The target is deoxyuridine 5'-triphosphate nucleotidohydrolase.

Target sequence: MFDSGAAVAAALSAAGADLDDAQRQPNGVDLTVDALFEQAEPGRLGRDGKRVGERRELEPRGDCYRLERGSYVVRYGEPVRIPDERIGFVLPRSTLLRNACTLDTAVWDAGYEGVGEGRLDVGHPIEIEPGARIAQLVLAEADHDGTYDGAYQQENL

Starting minibinder sequence: NAAYYRRQLREAKRYIRGAIKYFRKLNGEDAPIDVDEIVDLTVRQFSLFSEAEVRRLVLAALRS

Predicted structure:
Amino acid sequence: MFDSGAAVAAALSAAGADLDDAQRQPNGVDLTVDALFEQAEPGRLGRDGKRVGERRELEPRGDCYRLERGSYVVRYGEPVRIPDERIGFVLPRSTLLRNACTLDTAVWDAGYEGVGEGRLDVGHPIEIEPGARIAQLVLAEADHDGTYDGAYQQENL
Amino acid sequence: NAAYYRRQLREAKRYIRGAIKYFRKLNGEDAPIDVDEIVDLTVRQFSLFSEAEVRRLVLAALRS
């Protein structure tokens, strides 16, 4: 079962989000762009450790980011707290897809709290204003074996 | 267990405050809060608590 938009909005507001009415959807809440990054250095995934490569924050030119084809990291504008017995998914808005762009997300586990990040894949040049709605968070019921205790807990808060 | 109960109680109170904040922003600070809706949202989220317990928590949050 997926939560209603009101239930998702309550969870985000409990985490400190200040949501606009336009962000509420029937079964989710839209997430906005806070920052965009390009990867600048290699990362590493080892069997016993990991490192996110260094990245460079983009600056908007005038009132928007003007993105060329490529891959970027997005930081969303909203703090989230994934409740117990829930799992979070973030999917791109249809307008992003209709402009040949997409977002990839990891699963957001129960107990994760932070301002999350995703990968923005730009298939064709696009203009994105800071604060534009680009994604939607949905929450599904999940029987989980524990709560999030990973490296990104409390990130960007 | 008592520690689990206290954690769930804290999380439920935080959730209730978030719901109140959200609906006040949505409907206006002076609009009446739909207690039944917040109770319904909260009981679906927190299976440890009965509807009556959640209702008491919601009403307490509105009095403060």

All structures and outcomes described here are computed predictions, and none has been measured in an experiment.

Think of E11L/A19L as a large downgrade to predicted binding relative to the starting design, which remains the template. In the template, binder Glu11 forms a salt bridge with target Arg81, and binder Ala19, also on helix 1, grazes target Ala10. The mutant cannot be placed reliably on the target. Loss of the charge pair or crowding by the larger side chain at position 19 could each be responsible.

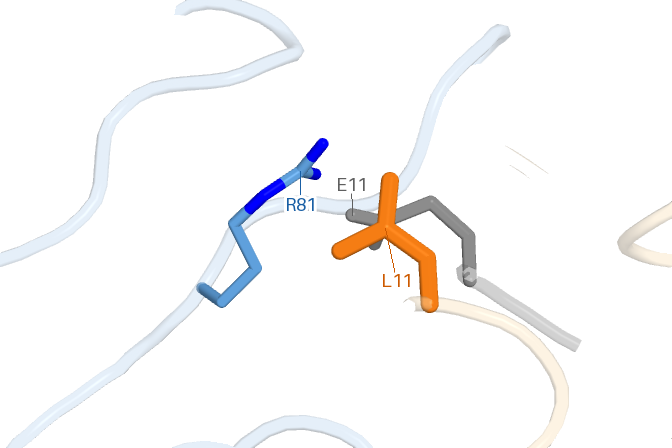
The E11L site with target Arg81, showing the old side chain in gray, the new one in orange and the target residue in blue. These views use one predicted model apiece and draw its polar contacts as dashes; only those that persist from model to model count as bonds in the text.

With L26V, predicted binding improves, and this mutant becomes the template. Binder position 26 lies toward the end of helix 1 and rests against target Asp21 as either leucine or valine. The shorter side chain may fit more easily beside this polar residue, but the unchanged contact does not explain the gain.

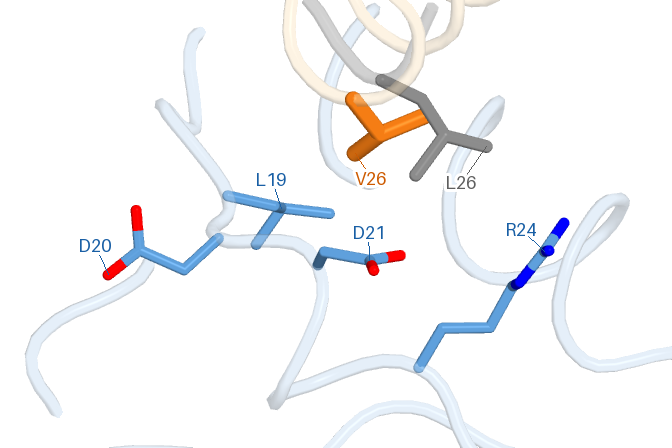
The L26V site with target Leu19, Asp20, Asp21 and Arg24.

Carrying G18V, the modelled complex appears far less stable than that of the template. Binder Gly18, on helix 1, lightly contacts target Ala10, Ser13 and Ala14, whereas the valine mutant has no well-defined binding mode. The absence of a side chain probably lets the binder and target helices approach closely, and a branched side chain would hold them apart. Glycine is retained.

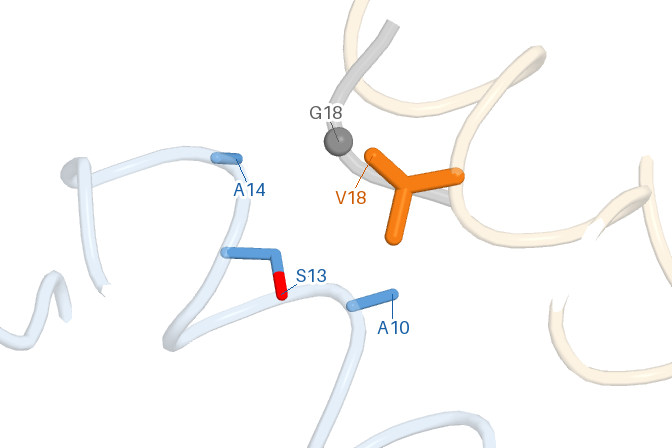
The G18V site with target Ala10, Ser13 and Ala14.

A19V: a much worse binder in the prediction, and the template is unchanged. Binder Ala19 only brushes target Ala10, yet valine here leaves no dependable placement on the target. A light contact may therefore mark a site with little spare room. This also suggests that leucine at position 19 could have contributed to the result for E11L/A19L.

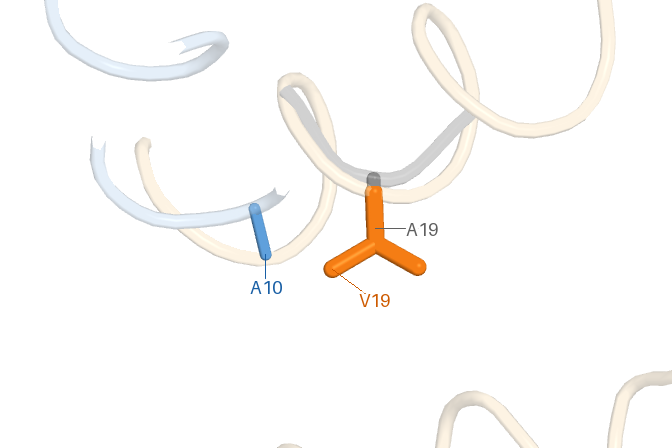
The A19V site with target Ala10.

Think of E11A/Y15H as a downgrade to predicted binding, and one that is not carried forward. In the template, binder Glu11 pairs with target Arg81, and binder Tyr15 covers target Ala10 and Ala11. The mutant docks differently, with its Ala11 just reaching target Ser13 and its His15 lying against target Ala10 and Ser13. The shift may reflect the missing salt bridge, a smaller and more polar ring over the target alanines, or both.

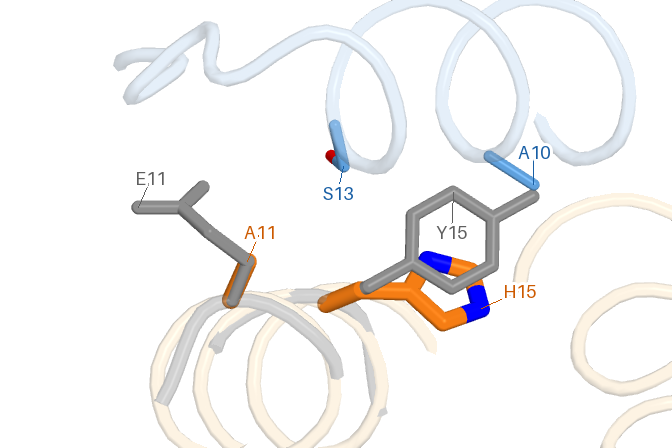
The E11A/Y15H sites with target Ala10 and Ser13, the old binder superposed on the new pose.

With R7N/R44F, predicted binding weakens sharply, and neither mutation is kept. Binder Arg7, on helix 1, forms a salt bridge with target Asp84 while lying near the like-charged target Arg81. Binder Arg44, on helix 2, makes marginal contact with target Arg86. No reliable arrangement emerges for the mutant, so the cost of removing the salt bridge cannot be separated from that of introducing a bulky aromatic ring.

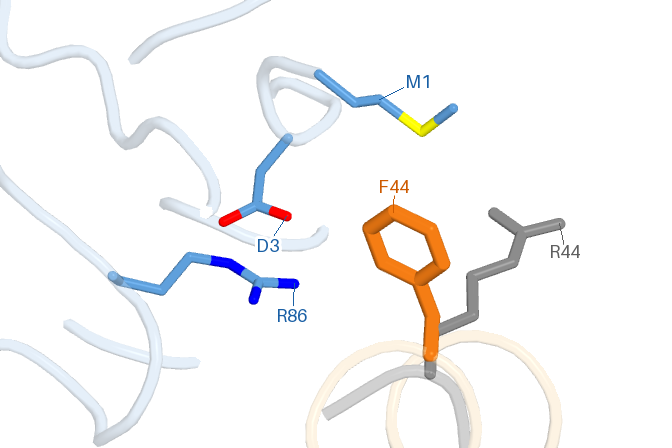
The R44F site with target Met1, Asp3 and Arg86.

Carrying V58T, the modelled complex appears about as stable as that of the template, which is retained. Binder position 58 lies on helix 3 and makes no persistent target contact as either valine or the similarly shaped but polar threonine. Elsewhere, binder Arg14 loses its packing against target Ala14, with no evident overall cost.

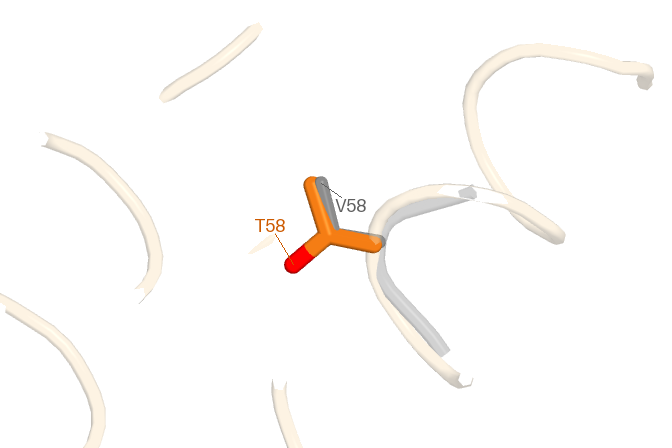
The V58T site, with no target residue near enough to be drawn.

K25H: a far worse binder by prediction, so lysine stays in the template. From helix 1, binder Lys25 forms salt bridges with target Asp18 and Asp20 and hydrogen bonds to the backbone of target Leu19. The histidine mutant has no trustworthy docked position. Histidine is shorter and mostly uncharged, and its rigid ring may fit poorly against this acidic stretch.

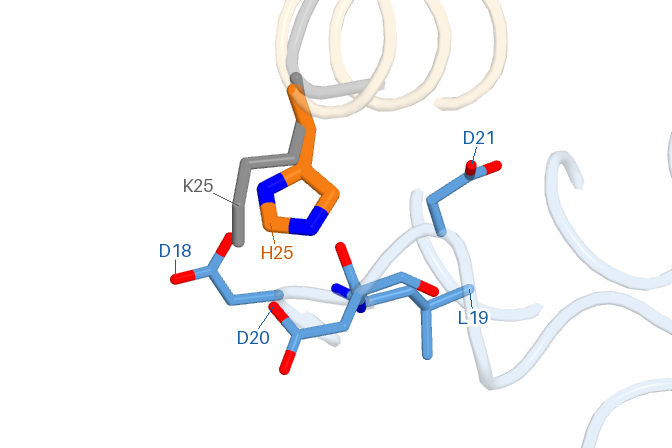
The K25H site with target Asp18, Leu19, Asp20 and Asp21, the mutant superposed on the template pose.

Think of Q45M as a large upgrade to predicted binding, making this mutant the template. Binder Gln45, on helix 2, lies against target Pro83 and hydrogen bonds to the backbone of target Asp84. Methionine gives up that bond but packs against target Ala7, Pro83 and Arg86, suggesting that a flexible nonpolar side chain suits this site better than an amide. The gain comes despite losses along helix 1: binder Arg14 and Val26 no longer pack against target Ala14 and Asp21, respectively, and binder Lys25 loses its bond to the target Leu19 backbone.

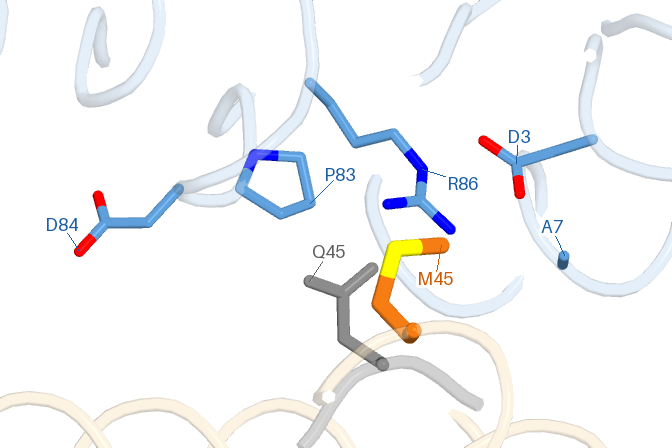
The Q45M site with target Asp3, Ala7, Pro83, Asp84 and Arg86.

With L62I, predicted binding holds about steady, and the template keeps leucine. Neither side chain at this position on binder helix 3 maintains contact with the target. An exchange between hydrophobic isomers away from the interface would be expected to matter little.

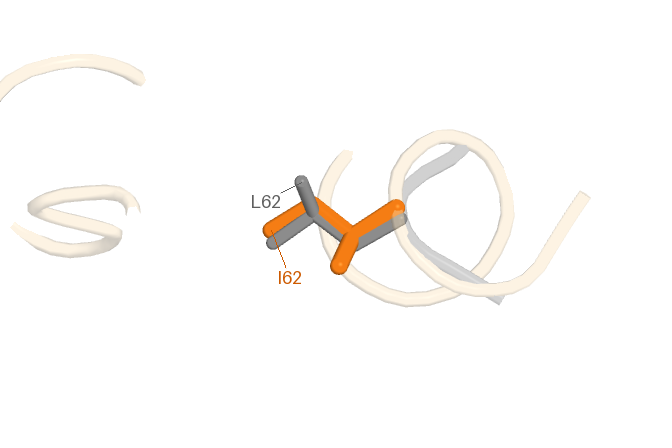
The L62I site, with no target residue near enough to be drawn.

Carrying K21L, the modelled complex appears less stable than that of the template, and the mutation is dropped. Binder Lys21, on helix 1, donates a hydrogen bond to the backbone of target Ala17, while leucine merely grazes target Ser13. Binder Gln8 gains packing against target Asp84, and binder Lys25 regains its bond to the target Leu19 backbone, but these evidently do not compensate. Reaching the target loop from position 21 probably calls for a long hydrogen bond donor.

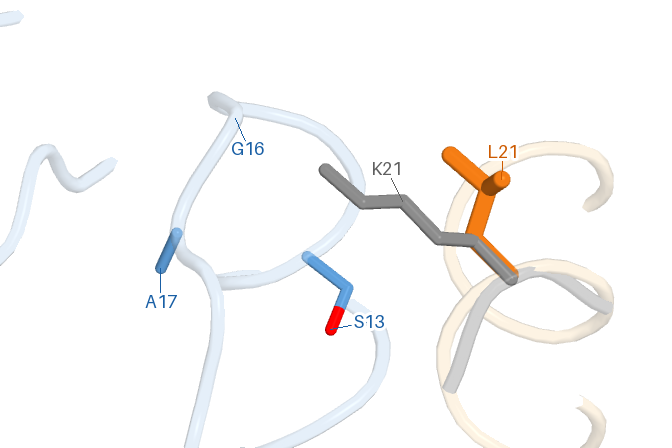
The K21L site with target Ser13, Gly16 and Ala17.

G18P: a much poorer predicted binder, leaving the template as it is. The light contacts of binder Gly18 with target Ala10, Ser13 and Ala14 give way to a complex with no reliable geometry. Like valine, proline adds bulk where the helices seem to need a close approach. It also lacks a backbone amide hydrogen and may distort binder helix 1.

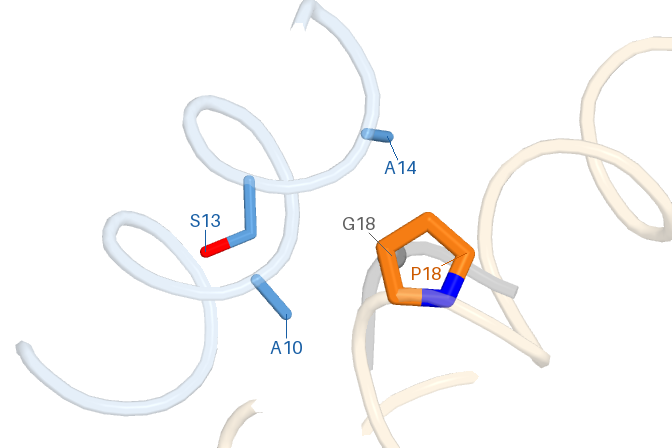
The G18P site with target Ala10, Ser13 and Ala14.

Think of A19E as a severe downgrade to predicted binding, so alanine is retained. Binder Ala19 sits just within reach of target Ala10, and the glutamate mutant cannot be docked with confidence. Placing a charge against the alanine-rich target helix is probably unfavorable. Because uncharged valine is also poorly tolerated, however, limited space is the simpler common explanation.

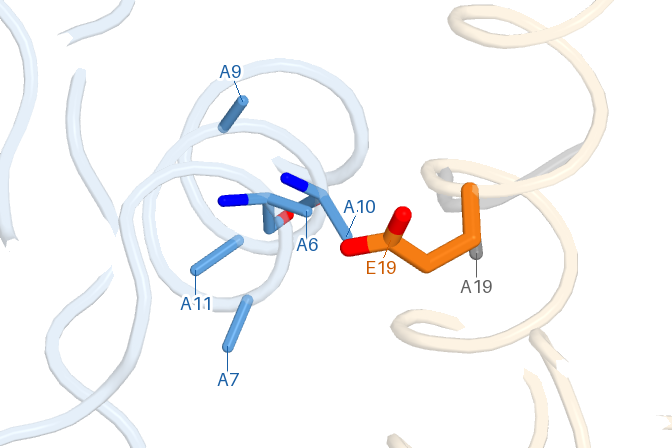
The A19E site with target Ala6, Ala7, Ala9, Ala10 and Ala11, the mutant superposed on the template pose.

With K25H/L41Q, predicted binding weakens greatly, and the template stands. Binder Lys25 pairs with target Asp18, and binder Leu41, on helix 2, rests on target Ala6 and Ala7, whereas the position of the mutant on the target is uncertain. Glutamine would bring a polar group into a nonpolar contact. However, K25H alone is highly damaging on an earlier template, so the effect of L41Q is unresolved.

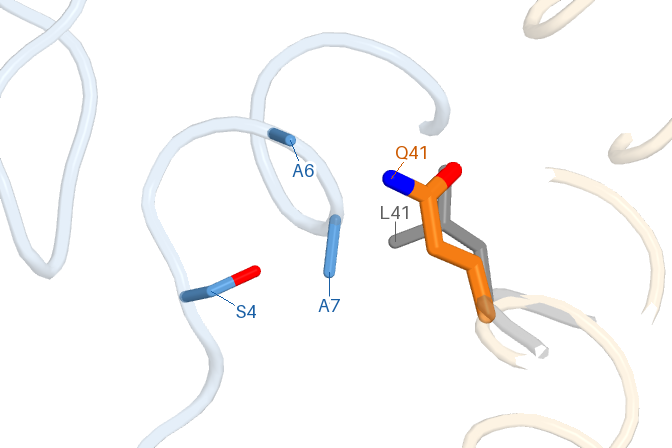
The L41Q site with target Ser4, Ala6 and Ala7, the mutant superposed on the template pose.

Carrying K25N/R44G, the modelled complex appears more stable than that of the template, and both mutations are carried forward. Binder Asn25 gives up the lysine's salt bridge to target Asp18 and only skims target Ala17, Asp18 and Leu19. Binder Lys21 now pairs with target Asp18 and bonds to the target Gly16 backbone, while binder Val26 again meets target Asp21. Binder position 44 keeps its hydrogen bond to target Arg86, which uses the binder backbone and needs no side chain. Asparagine may let Lys21 take over the charge pair in a way that histidine does not, although neither mutation can be credited separately.

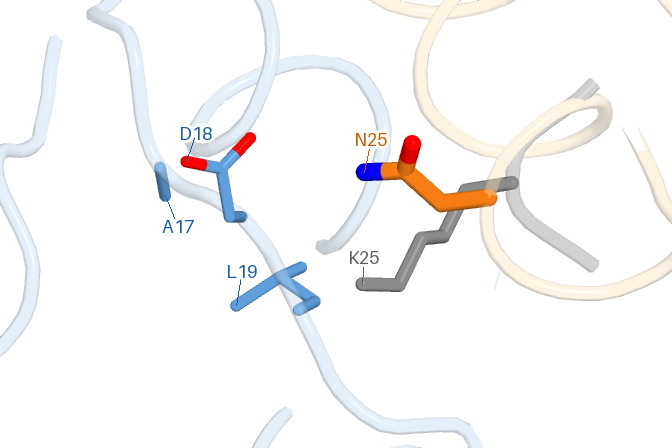
The K25N site with target Ala17, Asp18 and Leu19.

R7M/R14H: a far worse binder in the prediction, and neither mutation is adopted. In the template, binder Arg7 and Arg14 form salt bridges with target Asp84 and Glu113, respectively, and Arg14 also bonds to the target Ala14 backbone. Binder Met7 only brushes target Asp84, as binder His14 does target Ala14. Binder Tyr4 gains a hydrogen bond to target Asp84, while binder Ser47 loses its backbone bond to target Glu85. The lost interactions appear to outweigh any relief from removing positive charges near target Arg81.

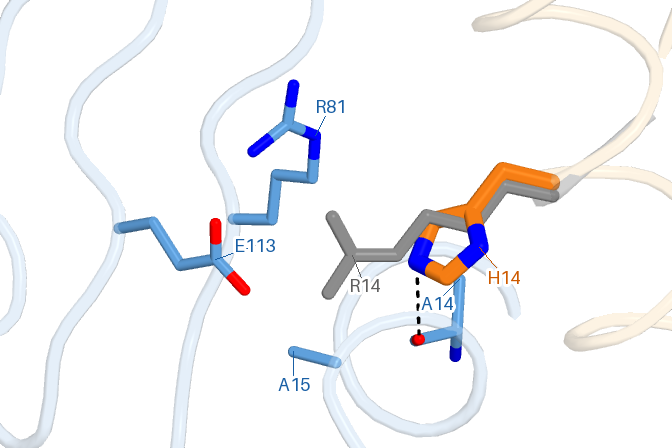
The R14H site with target Ala14, Ala15, Arg81 and Glu113.

The best design overall carries K25N/L26V/R44G/Q45M. It is predicted to bind far better than the starting design, and its interface is modelled with confidence.

Final minibinder sequence: NAAYYRRQLREAKRYIRGAIKYFRNVNGEDAPIDVDEIVDLTVGMFSLFSEAEVRRLVLAALRS

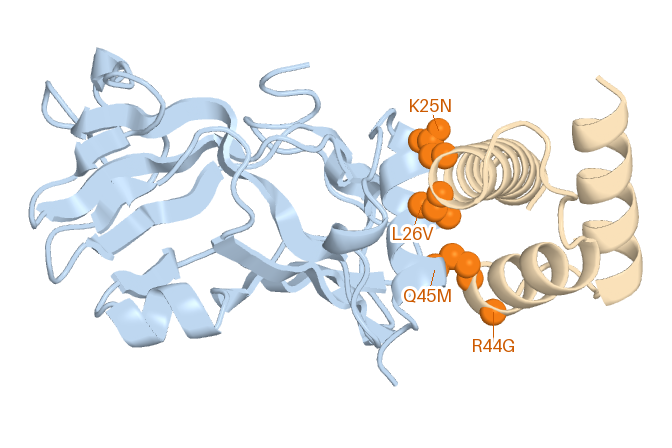
The whole final complex, with the target in pale blue, the binder in pale orange and side chains that differ from the start as orange spheres.

The predictions favor a binder that fits closely against the alanine-rich target helix. Binder Gly18 and Ala19 are best kept small, flanked by binder Tyr15 over target Ala10 and Ala11 and by binder Tyr22 against target Ala9, Leu19 and Arg24. On helix 2, nonpolar side chains supply the packing: binder Leu41 meets target Ala6 and Ala7, and binder Met45, the source of the largest predicted gain, spans target Ala7, Pro83 and Arg86. Valine is preferred to leucine at binder position 26.

Around this center, the favored design matches the target's charges. Binder Arg7, Glu11 and Arg14 pair with target Asp84, Arg81 and Glu113, respectively, although the evidence for their importance comes only from double mutants. Binder Lys21 engages target Asp18 and the adjacent loop backbone, and binder Gln8 and Ser47 hydrogen bond to target Asp84 and Glu85. Binder positions 25 and 44 accept asparagine and glycine together, and conservative changes on helix 3 offer no evident benefit. The predictions disfavor larger side chains at binder positions 18 and 19, leucine at 21, histidine at 25, and mutants that strip the salt bridges from positions 7, 11 and 14.